Student: A lone arginine stands out at this site on a bacterial Trm112 family protein, in a patch rich in leucine and isoleucine. The binder is a nanobody, numbered sequentially rather than by an antibody scheme.

The target is MSGLNPELLEILVCPDTRRSLKLADASLVERVNQFIRSGKVTNRGGQKVTEPVDGGLTPEGSGPQLFYPIREEIPVLLVEEGISLESLKD

The starting nanobody is EVQLVESGGGLVRAGGSLRLSCAASLRSISLSIQAAGWFRQDPGKEREFVAAINMDNGRTSYPDSVKGRFTISKDNARNAVYLQMNNLKPEDTAVYYCAVGVLDSVTGKLSEYWGQGTQVTVSS

Modelled complex:
Amino acid sequence: MSGLNPELLEILVCPDTRRSLKLADASLVERVNQFIRSGKVTNRGGQKVTEPVDGGLTPEGSGPQLFYPIREEIPVLLVEEGISLESLKD
Amino acid sequence: EVQLVESGGGLVRAGGSLRLSCAASLRSISLSIQAAGWFRQDPGKEREFVAAINMDNGRTSYPDSVKGRFTISKDNARNAVYLQMNNLKPEDTAVYYCAVGVLDSVTGKLSEYWGQGTQVTVSS
């Protein structure tokens, strides 16, 4: 049974920007889920995100602020599934 | 599906060296290894991170306990990962596990797979 291992996840790079990834903290995950529940999230592929996430991976450092969903302990690392955090505004 | 074959463990005197190998067999052309690492564990204790490498750009990470003594490396053509362990100490005795993060390019899902482990024993 595979599980989420943070040391392997954190050596990965963003599929778009190639920057290192890290696990999103709980407060960021909850903020993303609040926008998802409000129907205000469209991913980079143009699809509305309607399912809450269990976690996420975000690029480190400066540059585009992206969020790659983790659901049921499985990250999805496709550019089109990424959520722009800069687009999450009230 | 992914299968991992670990090798290279054994008994070595303190100060000696061992090289561990981990070869992956990927059942589909859509699968690729994105990250790999080595972990170790004594019976009854928590698993300890030993080394990780990004299979694309070669970036590595080590805890202080092995930094300078252990080197992780890769061979993308063989889907293989290696751990060179130098200046071994008795406290390095453990079962060493290879782990890989595999991306399915069709689904975008990243899954983690583990080897069965290889014993490393360092005697004084």

How do they meet?

Tutor: All the structures and binding changes here come from computation, with no measurement to confirm them. That arginine, target R18, forms a salt bridge with D56 in the nanobody's CDR2. In CDR3, G108 and L110 make backbone hydrogen bonds with target L77 and P75, respectively. Framework residues F39 and F49 rest against the target's N-terminal stretch.

Student: Each mutant is compared with the parent sequence, the best nanobody so far. What does S111→H do in CDR3?

Tutor: Computed binding goes up. Serine has no lasting contact with the target, whereas histidine lies against target I74. Its larger, flat ring probably covers hydrophobic surface that serine cannot reach. H111 joins the parent sequence.

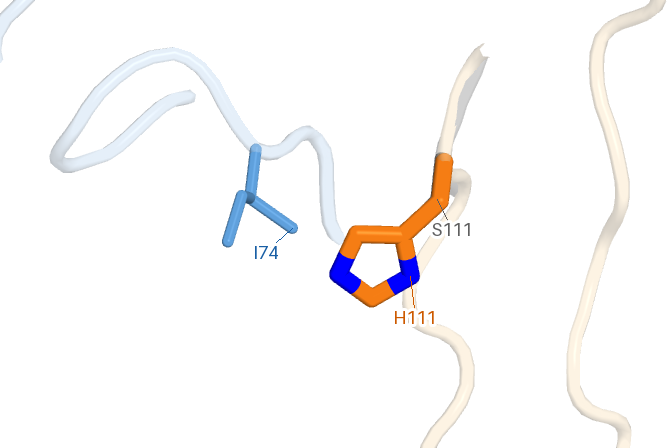
S111→H is shown beside target I74, with the old side chain gray, the new one orange and the target blue. Each close-up shows one of several predicted models, with close polar atoms joined by dashes; the description keeps to bonds found in a majority of the models.

Student: What about A99→K + L110→D, both in CDR3?

Tutor: The pair is strongly disfavored by the calculation, and no reliable bound arrangement emerges. In the parent, A99 only grazes target L8, while L110 nestles among target L4, L12 and P75. Putting charges into such oily surroundings is probably costly, though either mutation could be responsible.

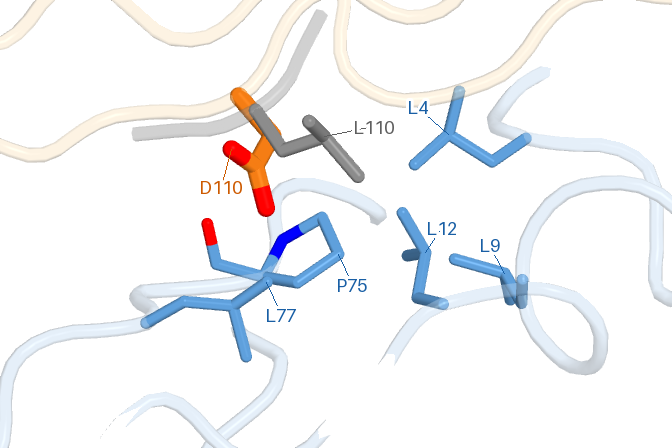
L110→D is overlaid on the parent's pose, with target L4, L9, L12, P75 and L77.

Student: And Q34→M + L110→I?

Tutor: Predicted affinity falls. In CDR1, methionine skims target L12 just as glutamine does. I110 keeps the backbone bond to target P75 and the contact with L4, but trades packing on L12 and P75 for L77. Nanobody A52 also settles against target I11. Isoleucine branches closer to the backbone and may fit less well, although its effect is not separated here.

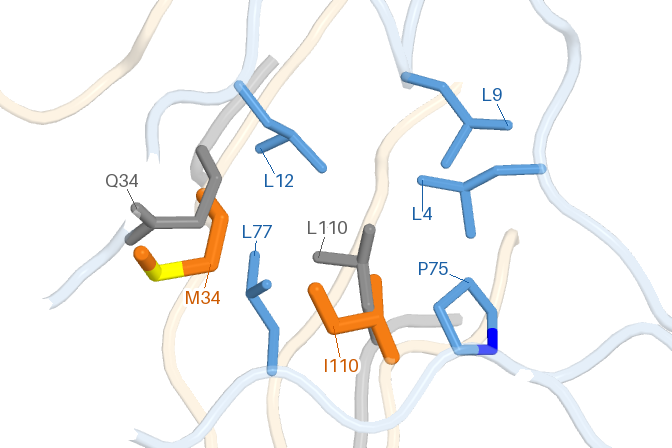
L110→I and Q34→M are shown with target L4, L9, L12, P75 and L77.

Student: How does I29→F in CDR1 fare?

Tutor: Computed binding is essentially unchanged. Neither side chain makes steady contact with the target, so the aromatic ring apparently has nothing to engage. The parent keeps I29.

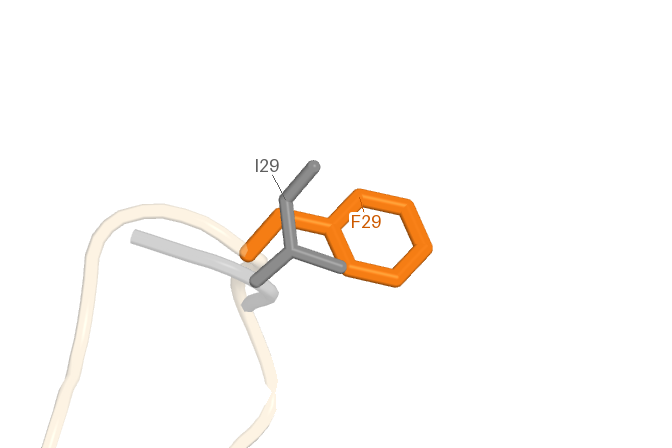
I29→F is shown with no target residue near enough to draw.

Student: What happens with T60→R + S105→D?

Tutor: Predicted affinity holds about level, and neither mutation is kept. Position 60 in CDR2 brushes target I11, and position 105 in CDR3 brushes target L78, both before and after. The new charges find no partners, and probably remain in water at the rim.

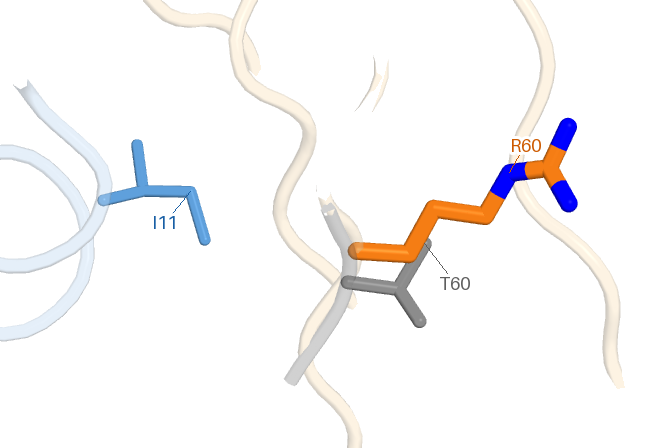
T60→R is shown near target I11.

Student: And G108→A in CDR3?

Tutor: It is predicted to destabilize the complex. Alanine preserves the backbone bond to target L77 and adds packing against L78, so the contacts alone do not explain the loss. Glycine may permit a backbone shape or close approach that even a methyl group strains.

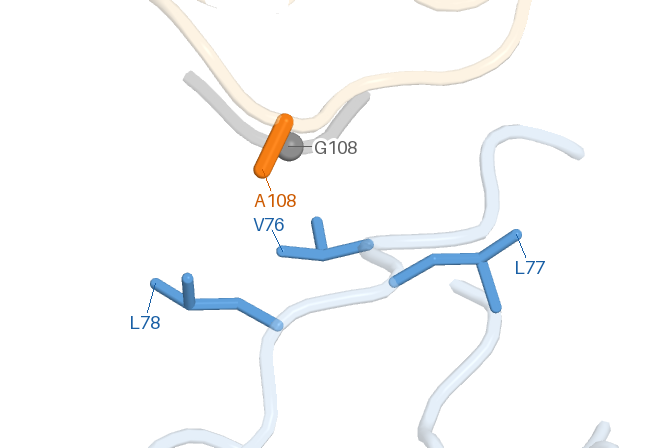
G108→A is shown with target V76, L77 and L78.

Student: What does E112→I do, farther along CDR3?

Tutor: The calculation shows no clear preference, so E112 stays. Glutamate lies against target L4 and L8 and hydrogen-bonds to N5, including its backbone. Isoleucine retains only the L8 contact, while nanobody A52 gains contact with target I11. Hydrogen bonds near solvent may be worth little overall, since water can supply them too.

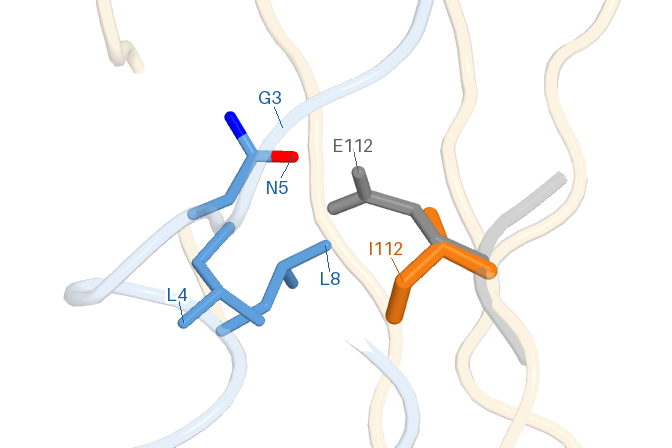
E112→I is shown with target G3, L4, N5 and L8.

Student: How about G108→S + L110→N?

Tutor: Computed binding goes down sharply, and the model cannot place the nanobody with confidence. These positions normally provide the backbone bonds to target L77 and P75, plus packing on L4, L12 and P75. Losing glycine's freedom and putting a polar amide into a hydrophobic pocket could both contribute.

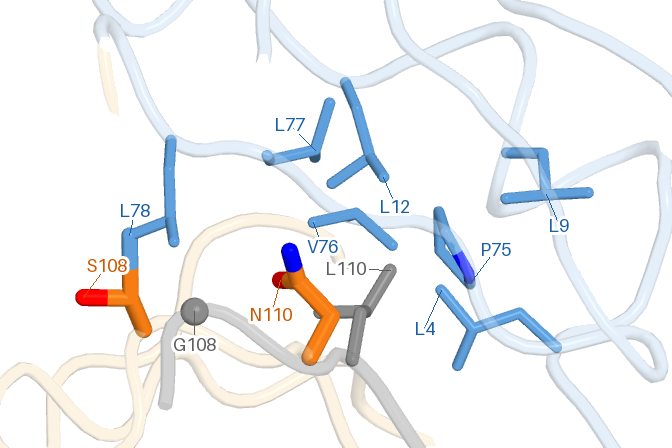
L110→N and G108→S are shown with target L4, L9, L12, P75, V76, L77 and L78.

Student: And G108→A + L110→I at those same positions?

Tutor: Predicted affinity falls steeply. Both residues keep their backbone bonds, and A108 adds contact with target L78. I110 touches target L4, L12 and L77 but no longer packs against P75, while nanobody A52 meets target I11. The contacts hardly account for such a drop. Still, it exceeds that of G108→A alone, suggesting that isoleucine carries its own cost.

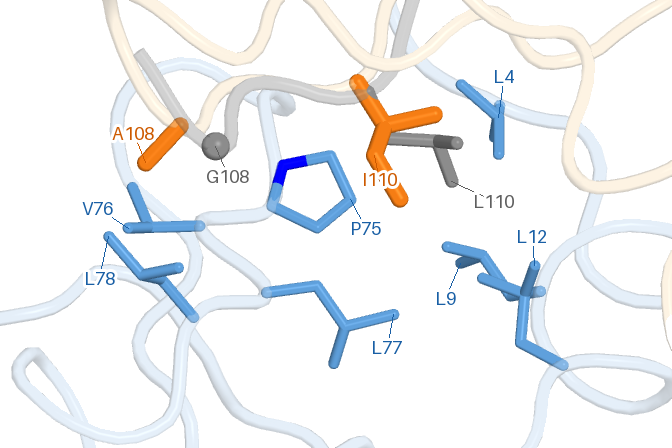
L110→I and G108→A are shown with target L4, L9, L12, P75, V76, L77 and L78.

Student: What comes of S61→N in CDR2?

Tutor: Computed binding scarcely moves, and S61 remains. Both small polar residues make only glancing contact with target I11, whose side chain offers no hydrogen-bonding partner for the amide.

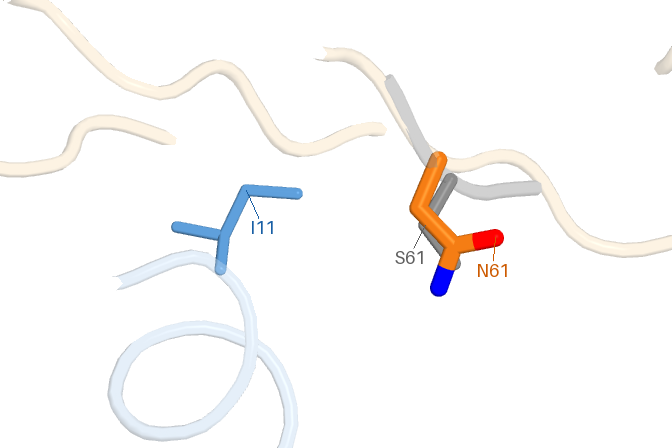
S61→N is shown near target I11.

Student: And A99→S + G108→S?

Tutor: This mutant is disfavored by the calculation. Position 99 still only grazes target L8. S108 keeps the backbone bond to target L77 and adds contact with L78, and nanobody A52 picks up target I11. The resemblance to G108→A points toward losing glycine as the cause, but A99→S may share the blame.

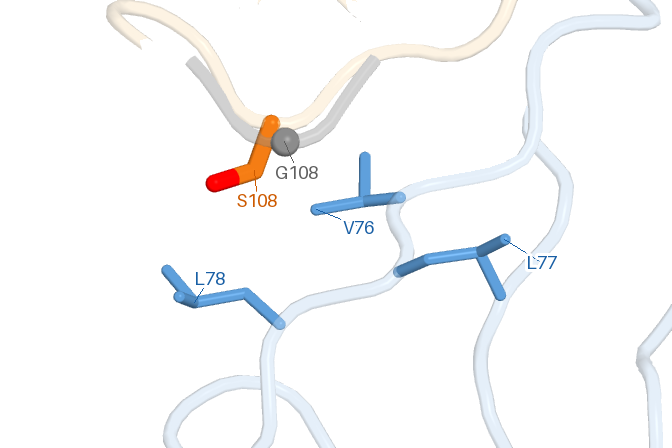
G108→S is shown with target V76, L77 and L78.

Student: What about S30→T + N57→V?

Tutor: Together they are predicted to stabilize the complex. Position 30 in CDR1 has no steady target contact with either residue. In CDR2, N57 hardly reaches target V13, whereas valine packs against it. That hydrophobic pairing is the likelier explanation, though neither mutation is tested alone. Both enter the parent sequence, alongside H111.

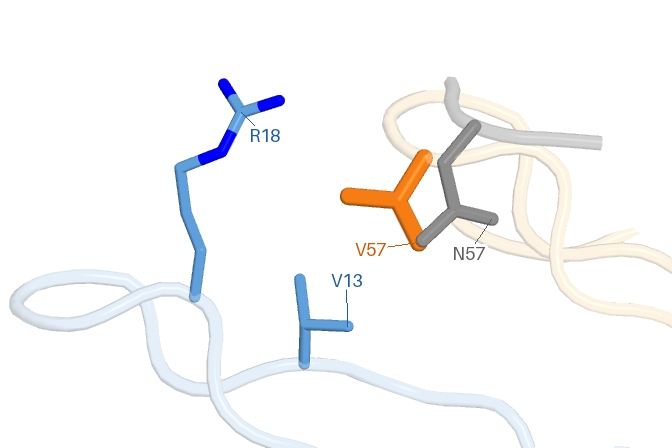
N57→V is shown with target V13 and R18.

Student: What does G108→R do to this parent?

Tutor: Computed binding goes down by a large margin. Arginine lies against target L78 and E81 and forms a salt bridge with E81, but the backbone bond to L77 disappears. Nanobody N54 also loses its packing on target I11. The bulky side chain seems to disturb the backbone pairing, at a cost the salt bridge cannot repay.

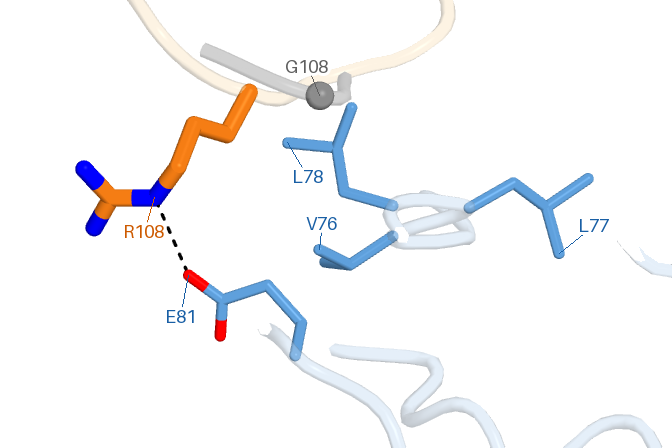
G108→R is shown with target V76, L77, L78 and E81.

Student: And next door, K109→P?

Tutor: Predicted affinity falls. Lysine rests against target I74, presumably using the hydrocarbon part of its side chain, while proline only skims I74 and P75. Besides losing that packing, proline may constrain the backbone between positions 108 and 110, which both hydrogen-bond to the target.

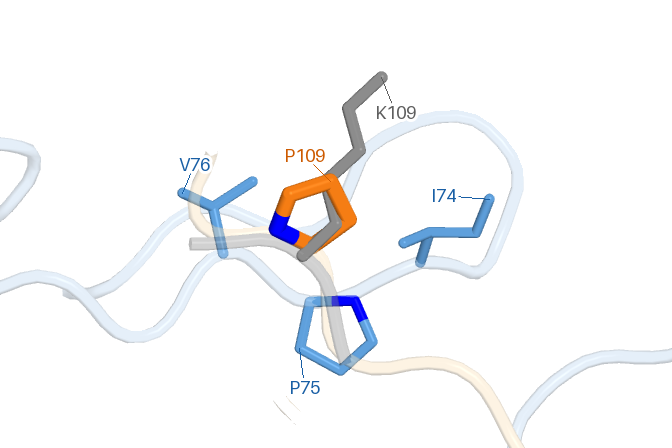
K109→P is shown with target I74, P75 and V76.

Student: How does L110→Y fare?

Tutor: It is favored by the calculation. Tyrosine keeps the backbone bond to target P75 and the packing on L12 and P75, giving up L4 but reaching L9 and L77. Its broad ring probably fills this hydrophobic pocket more fully than leucine does. Y110 is carried into the parent sequence.

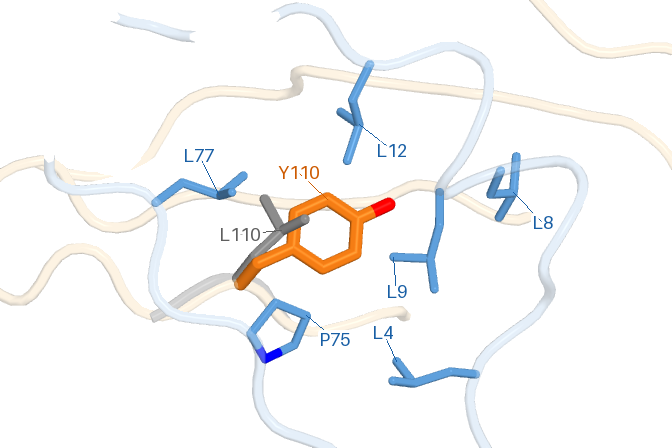
L110→Y is shown with target L4, L8, L9, L12, P75 and L77.

Student: What about A52→E in CDR2?

Tutor: The mutation is predicted to destabilize the complex. Alanine sits against target I11. Glutamate keeps that contact, adds target E7 and hydrogen-bonds to the backbone of L8. Partly burying a negative charge close to another glutamate probably costs more than those contacts return.

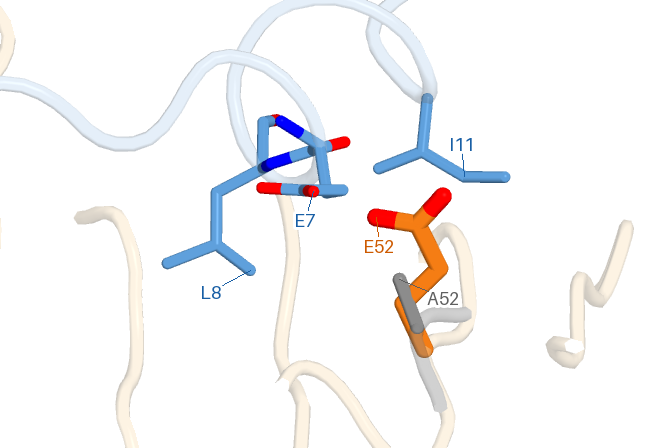
A52→E is shown with target E7, L8 and I11.

Student: And A36→S + G108→R?

Tutor: Predicted affinity falls a long way. Position 36 in CDR1 only brushes target L8 with either side chain. R108 again contacts target L78 and forms the E81 salt bridge while losing the backbone bond to L77. Nanobody R59 gains a hydrogen bond to the backbone of target L12. Since G108→R produces a large loss on its own, it is probably the main cause here.

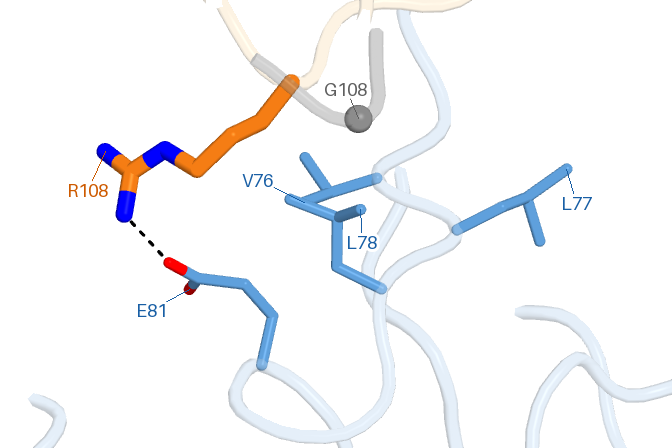
G108→R is shown with target V76, L77, L78 and E81.

Student: Which design comes out best overall?

Tutor: The one carrying S30→T + N57→V + L110→Y + S111→H. Its computed binding is far better than that of the starting nanobody, and its interface is modelled with confidence.

Its sequence is EVQLVESGGGLVRAGGSLRLSCAASLRSITLSIQAAGWFRQDPGKEREFVAAINMDVGRTSYPDSVKGRFTISKDNARNAVYLQMNNLKPEDTAVYYCAVGVLDSVTGKYHEYWGQGTQVTVSS

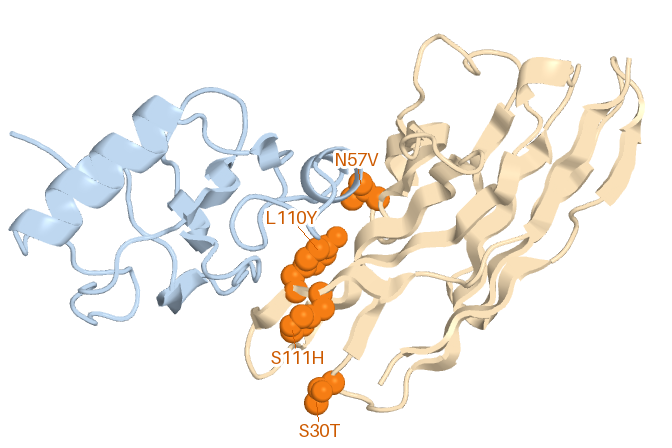
The final complex shows the target in pale blue and the nanobody in pale orange, with side chains that differ from the start as orange spheres.

Student: What does this target want from a binder?

Tutor: The predictions favor a CDR3 that pairs its backbone with target P75 and L77 and covers the hydrophobic surface around them. That means glycine at nanobody position 108 and a large side chain with a broad nonpolar face at 110, where tyrosine does best among those tried. K109 and H111 supply packing against target I74.

In CDR2, the calculation prefers small, nonpolar A52 to glutamate beside target I11. It also favors V57 together with T30, although the contact with target V13 is not a clear feature of the final model. Nanobody D56 pairs with target R18, N54 and R59 bond to the target's backbone, and F39 and F49 cover its N-terminal stretch, but no mutant tests their importance. The substitutions tried at 29, 60, 61, 105 and 112 make little predicted difference.

The predictions argue against any side chain at 108, proline at 109 and negative charge at 52. From paired mutations, they also argue against isoleucine, aspartate or asparagine at 110. Extra contacts, even a salt bridge, are not favored when they come at the expense of the close CDR3 backbone fit.